User: The target is an endonuclease from Sutterellaceae.

Target sequence: MSIYLNIELPYPNRILFPNGRAHWRARAKSAKAYRAAGFFYTSQAIGRGPKPKIPEEGKVGVRLTFYPPDHRSRDEDNQLAAMKSALDGVADALGINDKKFHILEPIFKEEVVKGGKVVVTLDFLPRTSKKAA

Starting nanobody, numbered sequentially along the chain: EVQLVESGGGLVQPGGSLRLSCAASGFTFSDYDMSWVRQAPGKGLEWVSYIHDNGEFINYADSVKGRFTISRDNSKNTLYLQMNSLRAEDTASYYCARHGESPFDIDVWGQGTLVTVSS

Modelled complex:
């Protein structure tokens, strides 16, 4: 049974990091682009098969694995914050509210990947329902 | 007043190429994300490709990836779709589409241009 979905996203644009002084219009445009990335890549990962069964109770687990684009030091909280718009797009593709997400402890790789990437792992197992019947 | 006008459709043999154009007017083209969407005869709508307003993000349906290329020229208010290695299943009316605030919102449609891929 397929109860996990992995989505490979581009690394977030620096403009989306909260510690920058980017113009608000440029930030808004980049956020819109990243939401589109979240939406389209998630839609493609679902493919033509049935949509994952969303738990009626509990939440969808979300693990973010960051592969940096270079060797520069980056604040972990800022990287996580930069993912907001992409996760909105993921939620859009699943047809759910982002309040259904439970963000698991993220993984920050030291391995540099050209351009960087973020792997989003969605866990659809019921998280609050564990019964021995 | 807001208009999207497609052109460049026609009859082509399998393996051939076509380039579609979409002329935009009545709005600030460079502020809007754009898509190509197609509809085969008797079928539903199928999204083909998406391009962000500044070109920062581009995406393709798996069925066309590697064969089609979306591009835009914001100075000419024009969206393009280069279609290579065409197949019979690419036969459809192709629509230029303007997105609203989210990637699933399309708020302006063109009238479409017919592409027929046949021997």
């Amino acid at each position: 049974m397929s109860i996990y979905l992995n989505i490979e996203l581009p690394y977030p644009n620096r403009i989306l990091f909260p510690n920058g002084r980017a113009h608000w219009r440029a930030r808004a445009k980049s956020a819109k682009a990243y939401r589109a990335a979240g939406f389209f890549y998630t839609s493609q990962a679902i493919g033509r098969g049935p949509k994952p069964k969303i738990p009626e109770e509990g939440k969808v687990g979300v693990r973010l694995t960051f592969y940096p684009p270079d060797h520069r030091s980056r604040d972990e909280d800022n990287q996580l914050a930069a993912m907001k718009s992409a996760l909105d797009g993921v939620a859009d593709a699943l047809g759910i509210n982002d309040k259904k997400f439970h963000i698991l402890e993220p993984i920050f790789k030291e391995e540099v990947v050209k351009g960087g990437k973020v792997v989003v792992t969605l866990d659809f197992l019921p998280r609050t329902s564990k019964k021995a019947a | 007043e807001v208009q999207l006008v497609e052109s460049g459709g026609g009859l082509v043999q399998p393996g051939g190429s076509l380039r579609l154009s979409c002329a935009a007017s009545g709005f600030t083209f460079s502020d809007y994300d754009m898509s190509w969407v197609r509809q085969a005869p008797g079928k539903g709508l199928e999204w083909v490709s998406y391009i962000h307003d500044n070109g920062e993000f581009i995406n393709y349906a798996d069925s066309v990836k590697g064969r089609f290329t979306i591009s835009r020229d914001n100075s000419k208010n024009t969206l393009y779709l280069q279609m290579n290695s065409l197949r019979a299943e690419d036969t459809a009316s192709y629509y230029c589409a303007r997105h609203g605030e989210s990637p699933f919102d399309i708020d302006v449609w063109g009238q479409g241009t017919l592409v027929t891929v046949s021997s």

Every structure and binding effect discussed here is a computational prediction, not a measurement.

Does the binder replacement Y50F undermine what the starting design already does well?

Reply: No, it builds on it: predicted binding improves, and this variant becomes the current lead. Tyr50 in CDR2 rests against the target's helical residues Ala36 and Phe40, and Phe50 keeps both contacts. Only the hydroxyl is removed, which suggests that this nonpolar patch prefers a ring without a polar group.

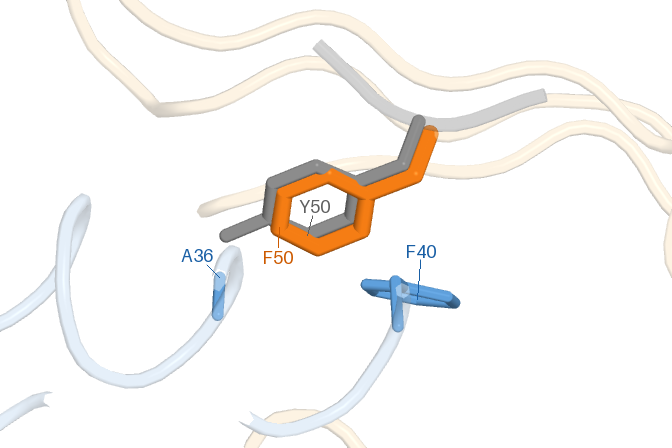
Y50F beside target Ala36 and Phe40, with the old side chain in gray, the new one in orange and target residues in blue. Here and below, any dashes link polar atoms that lie close in one sampled model; the text goes by what most predictions agree on, which may be fewer bonds.

User: Should I prioritize F50L when choosing which binders to make?

Reply: No, deprioritize it; predicted binding falls sharply. The binder's Phe50 lies against target Ala36 and Phe40, whereas the leucine variant cannot be placed reliably on the target. Leucine is also hydrophobic, so the size and flat face of the ring probably matter.

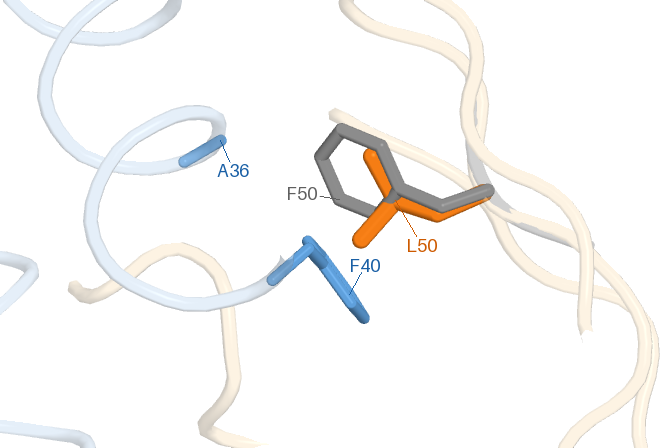
F50L laid onto the earlier design's pose, with target Ala36 and Phe40.

User: Would F50Q likely compromise the binder's hold?

Reply: Yes, the predicted hold is far weaker. No dependable binding arrangement emerges once glutamine replaces the ring facing target Ala36 and Phe40. A flexible, polar amide is presumably a poor partner for those nonpolar side chains.

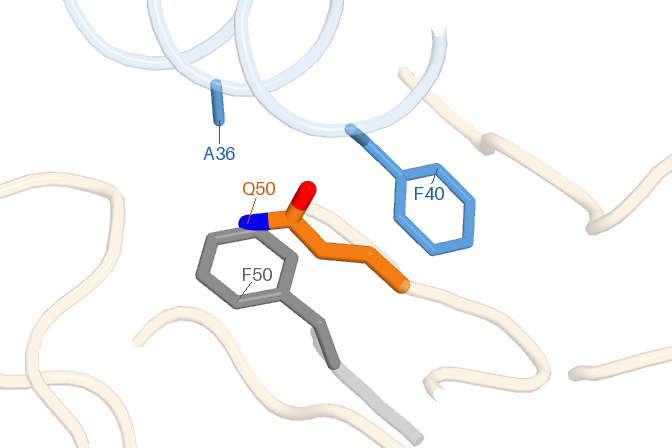
F50Q with target Ala36 and Phe40.

User: Is D31P expected to increase affinity?

Reply: No, a large decrease is expected. In the current lead, Asp31 of CDR1 only grazes target Lys29 and Lys32. Pro31 makes a backbone hydrogen bond to Lys32, but elsewhere the binder's Asn59 loses its packing against target Phe40. Removing a negative charge near the lysines, or stiffening the loop, may cost more than the new bond returns.

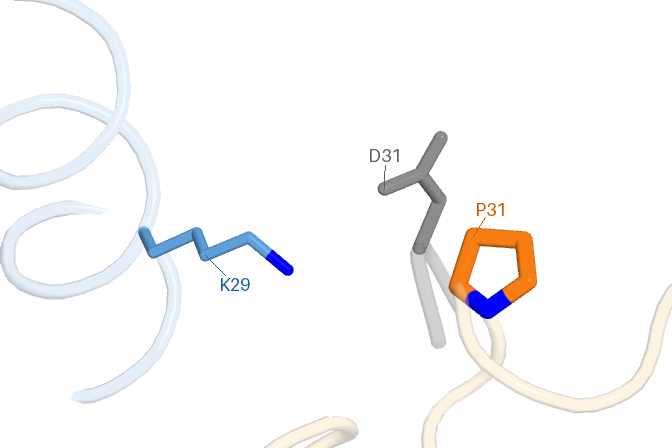
D31P with target Lys29.

User: Suppose N54Q were present. Would this become a poorer binder?

Reply: Yes, a much poorer one in the predictions. Asn54 in CDR2 has only a glancing contact with target Lys29, yet lengthening it by a methylene leaves the binder's placement uncertain. That faint contact does not explain so large a loss.

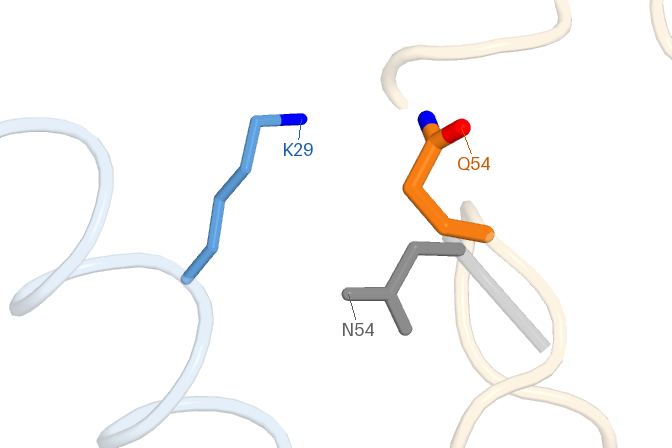
N54Q with target Lys29.

User: Is binding lost with P103A?

Reply: Yes, computed binding declines steeply. Pro103 in CDR3 nestles against target Ala36 and Phe39, and the alanine variant yields no trustworthy complex. Proline offers a nonpolar ring and restrains the backbone, so alanine may sacrifice both packing and loop shape.

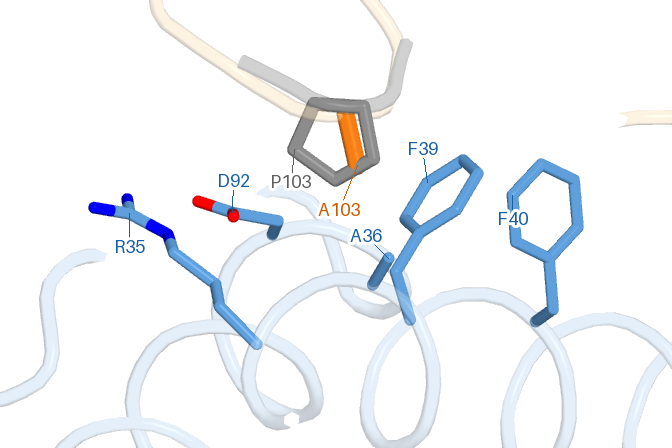
P103A with target Arg35, Ala36, Phe39, Phe40 and Asp92.

User: Does F50H undermine what the current lead does well?

Reply: Yes, predicted binding weakens. The binder's His50 still meets target Phe40 but gives up Ala36, and the pose shifts. Binder Phe57 leaves target Ala36, Ala37 and Phe40 and picks up Ala33, while binder Asn59 gains target Ala37 and Tyr41. The loss is milder than with leucine or glutamine, suggesting that a smaller, more polar aromatic ring is a partial substitute. Phe50 stays.

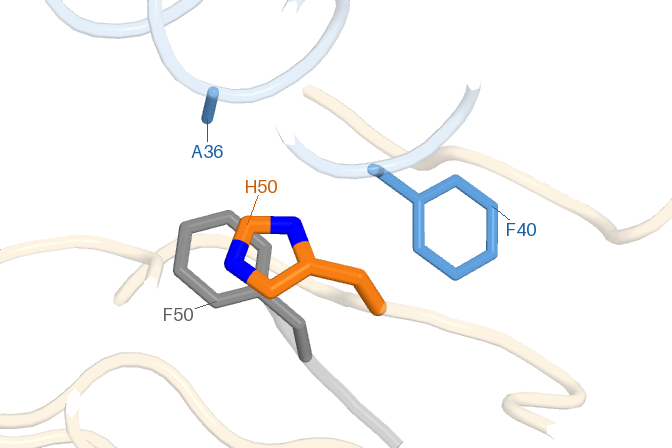
F50H with target Ala36 and Phe40.

User: Should D33H be a priority among the binders to make?

Reply: No, it is predicted to bind far less well. Asp33 in CDR1 just brushes target Lys32, and with histidine the model finds no convincing fit. The acid may help through charge attraction, or the ring may be too bulky; this step cannot separate the two.

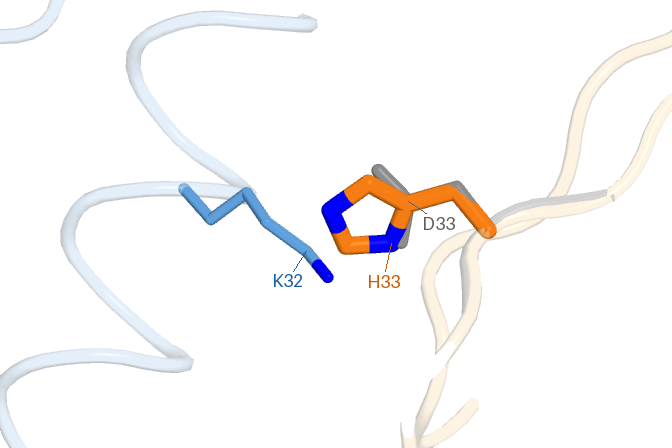
D33H laid onto the earlier design's pose, with target Lys32.

User: Would F57L be likely to loosen the binder's grip?

Reply: Yes, the modelled grip loosens greatly. Phe57 in CDR2 spreads across the target's helical residues Ala36, Ala37, Phe40 and Tyr41, while the leucine variant has no well-defined bound position. The small alanines probably leave a shallow hollow beside the aromatics, which a phenyl ring covers better than a branched chain.

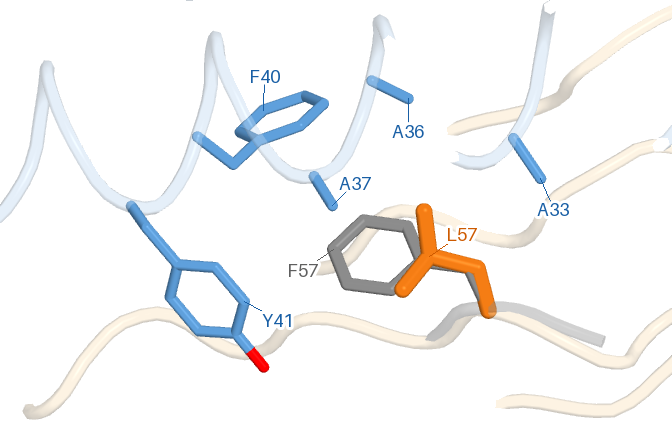
F57L laid onto the earlier design's pose, with target Ala33, Ala36, Ala37, Phe40 and Tyr41.

User: Is affinity expected to rise with D53L?

Reply: No, it is expected to drop a long way. Asp53 in CDR2 forms salt bridges with target Lys29 and Lys32. Leucine cannot pair with either charge, which plausibly explains why the variant has no reliable docking arrangement.

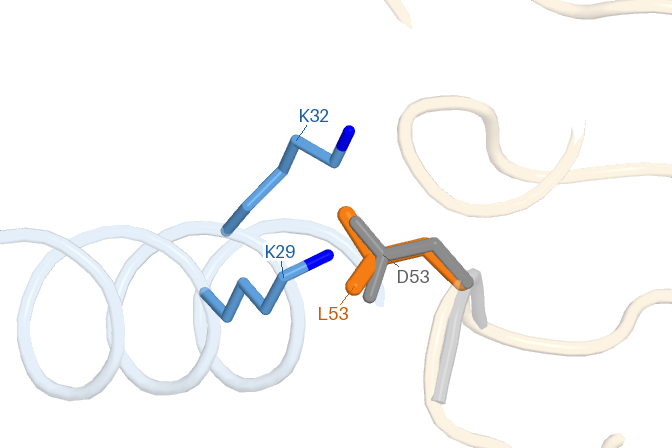
D53L laid onto the earlier design's pose, with target Lys29 and Lys32.

User: Suppose the binder carried D33S. Would it bind more poorly?

Reply: Yes, far more poorly, by prediction. The light contact between binder Asp33 and target Lys32 gives way to a complex too uncertain to interpret. Since small serine fails as histidine does, bulk alone is an unlikely explanation, and the missing carboxylate is the likelier common cause.

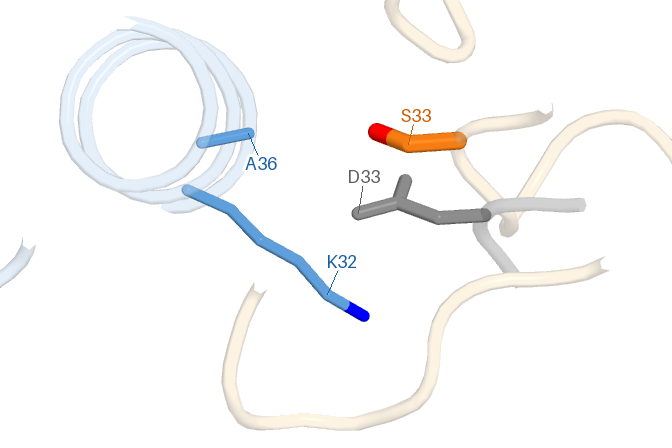
D33S with target Lys32 and Ala36.

User: Does F57W cost any binding?

Reply: Yes, predicted binding declines heavily. Binder Phe57 fits against target Ala36, Ala37, Phe40 and Tyr41, but tryptophan gives no clear binding mode. Aromatic character is apparently not enough, and the larger double ring may not fit the space.

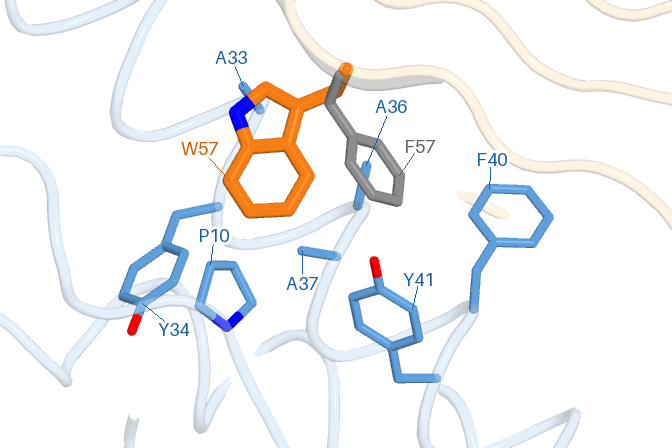
F57W laid onto the earlier design's pose, with target residues including Ala36, Ala37, Phe40 and Tyr41.

User: Does S102E undermine the current lead's strengths?

Reply: Yes, it undermines predicted binding severely. Ser102 in CDR3 makes only marginal contact with target Arg35. Glutamate could in principle pair with that arginine, but the variant cannot be positioned with any certainty. The contacts do not reveal why.

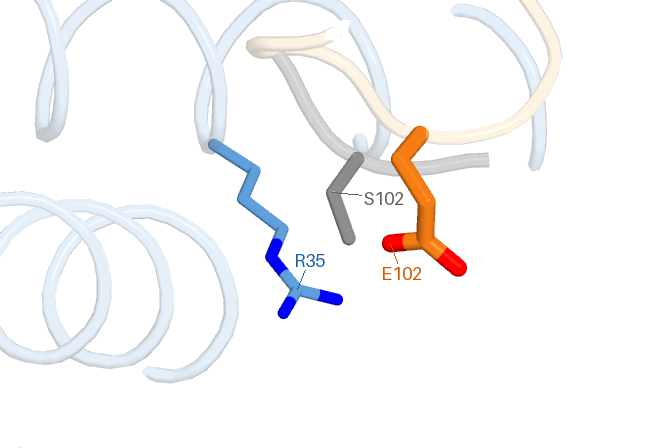
S102E with target Arg35.

User: Should I give priority to D53E?

Reply: Yes, prioritize it; predicted binding rises, and D53E joins Y50F in the current lead. The binder's Glu53 keeps the salt bridges that aspartate makes with target Lys29 and Lys32. Together with the leucine result, this suggests that the charge is important and that extra reach lets it meet the lysines more comfortably.

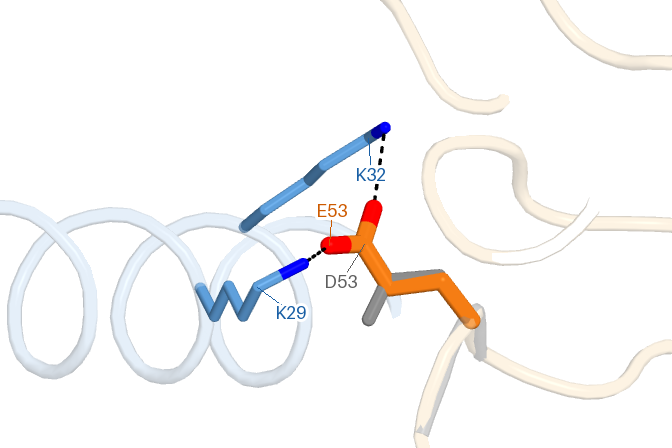
D53E with target Lys29 and Lys32.

User: Would N54G likely compromise the hold on the target?

Reply: Unlikely; the hold is predicted to tighten, and N54G is carried forward with Y50F and D53E. Binder Asn54 only skims target Lys29, and Gly54 has no consistent target contact. Nearby, binder His52 gains packing against Lys29, while binder Glu53 loses its salt bridge to that lysine.

The benefit therefore seems indirect. Glycine readily adopts backbone angles that asparagine tolerates and glutamine favors less, so a tight turn in CDR2 could account for both replacements at this position.

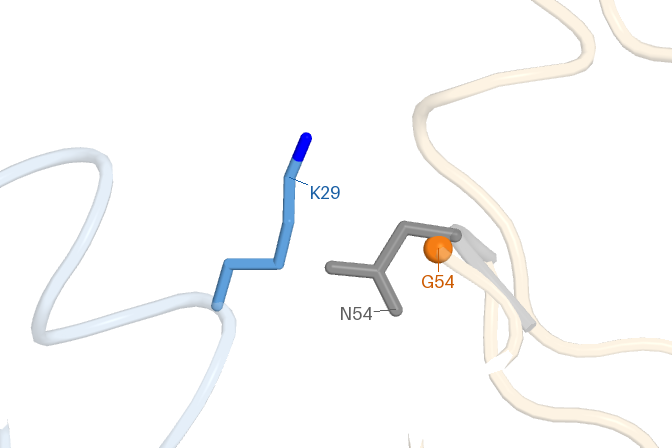
N54G with target Lys29.

User: Is F57R expected to increase affinity for the target?

Reply: No, a large decrease is expected. In the current lead, Phe57 covers target Ala33, Ala36, Ala37, Phe40 and Tyr41, and with arginine no credible complex emerges. A long, charged side chain probably suits this largely nonpolar surface poorly.

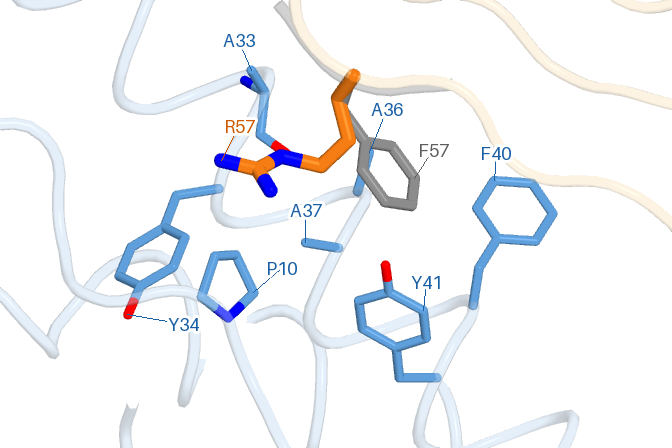
F57R laid onto the earlier design's pose, with target residues including Ala33, Ala36, Ala37, Phe40 and Tyr41.

User: Which design comes out best overall?

Reply: The one carrying Y50F, D53E and N54G, all in CDR2. It is predicted to bind far better than the starting nanobody, and its interface is modelled with confidence.

Final sequence: EVQLVESGGGLVQPGGSLRLSCAASGFTFSDYDMSWVRQAPGKGLEWVSFIHEGGEFINYADSVKGRFTISRDNSKNTLYLQMNSLRAEDTASYYCARHGESPFDIDVWGQGTLVTVSS

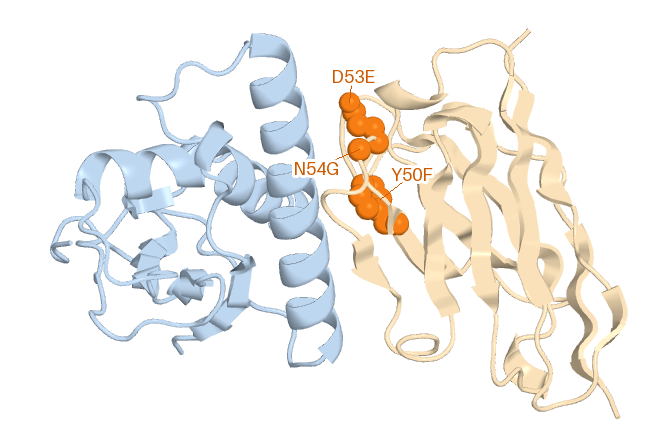
The whole final complex, with the target in pale blue, the binder in pale orange and the side chains that differ from the start as orange spheres.

User: What does this target want from a binder?

Reply: The predictions favor closely fitted nonpolar rings against the target's helical surface from Ala33 to Tyr41. Phenylalanine is the best residue tried at binder positions 50 and 57, both of which meet target Ala36 and Phe40. From CDR3, Pro103 covers target Arg35, Ala36 and Phe39.

Near target Lys29 and Lys32, they favor acidic binder residues: Asp31, Asp33 and Glu53, the last of which retains a salt bridge to Lys32. Glycine is preferred at binder position 54, probably for the loop shape it allows.

Other modelled contacts are not tested by any step. Binder Trp47 and Asn59 lie against target Phe40, and binder Phe104 against target Phe39 and Asp92. Hydrogen bonds link binder His52 to the backbone of target Lys29, binder Glu56 to target Asn13 and Ser30, and binder Asn59 and the Tyr60 backbone to target Gln44. Binder Asp62 forms a salt bridge with target Arg48, although binder Lys65 brings a like charge close to it.

On the binder, the predictions argue against leucine, glutamine or histidine at 50, and leucine, tryptophan or arginine at 57. They also disfavor giving up the acid at 33 or 53, as well as proline at 31, glutamine at 54, glutamate at 102 and alanine at 103. Several of these positions hardly contact the target, so a light contact is no sign that a residue is free to change.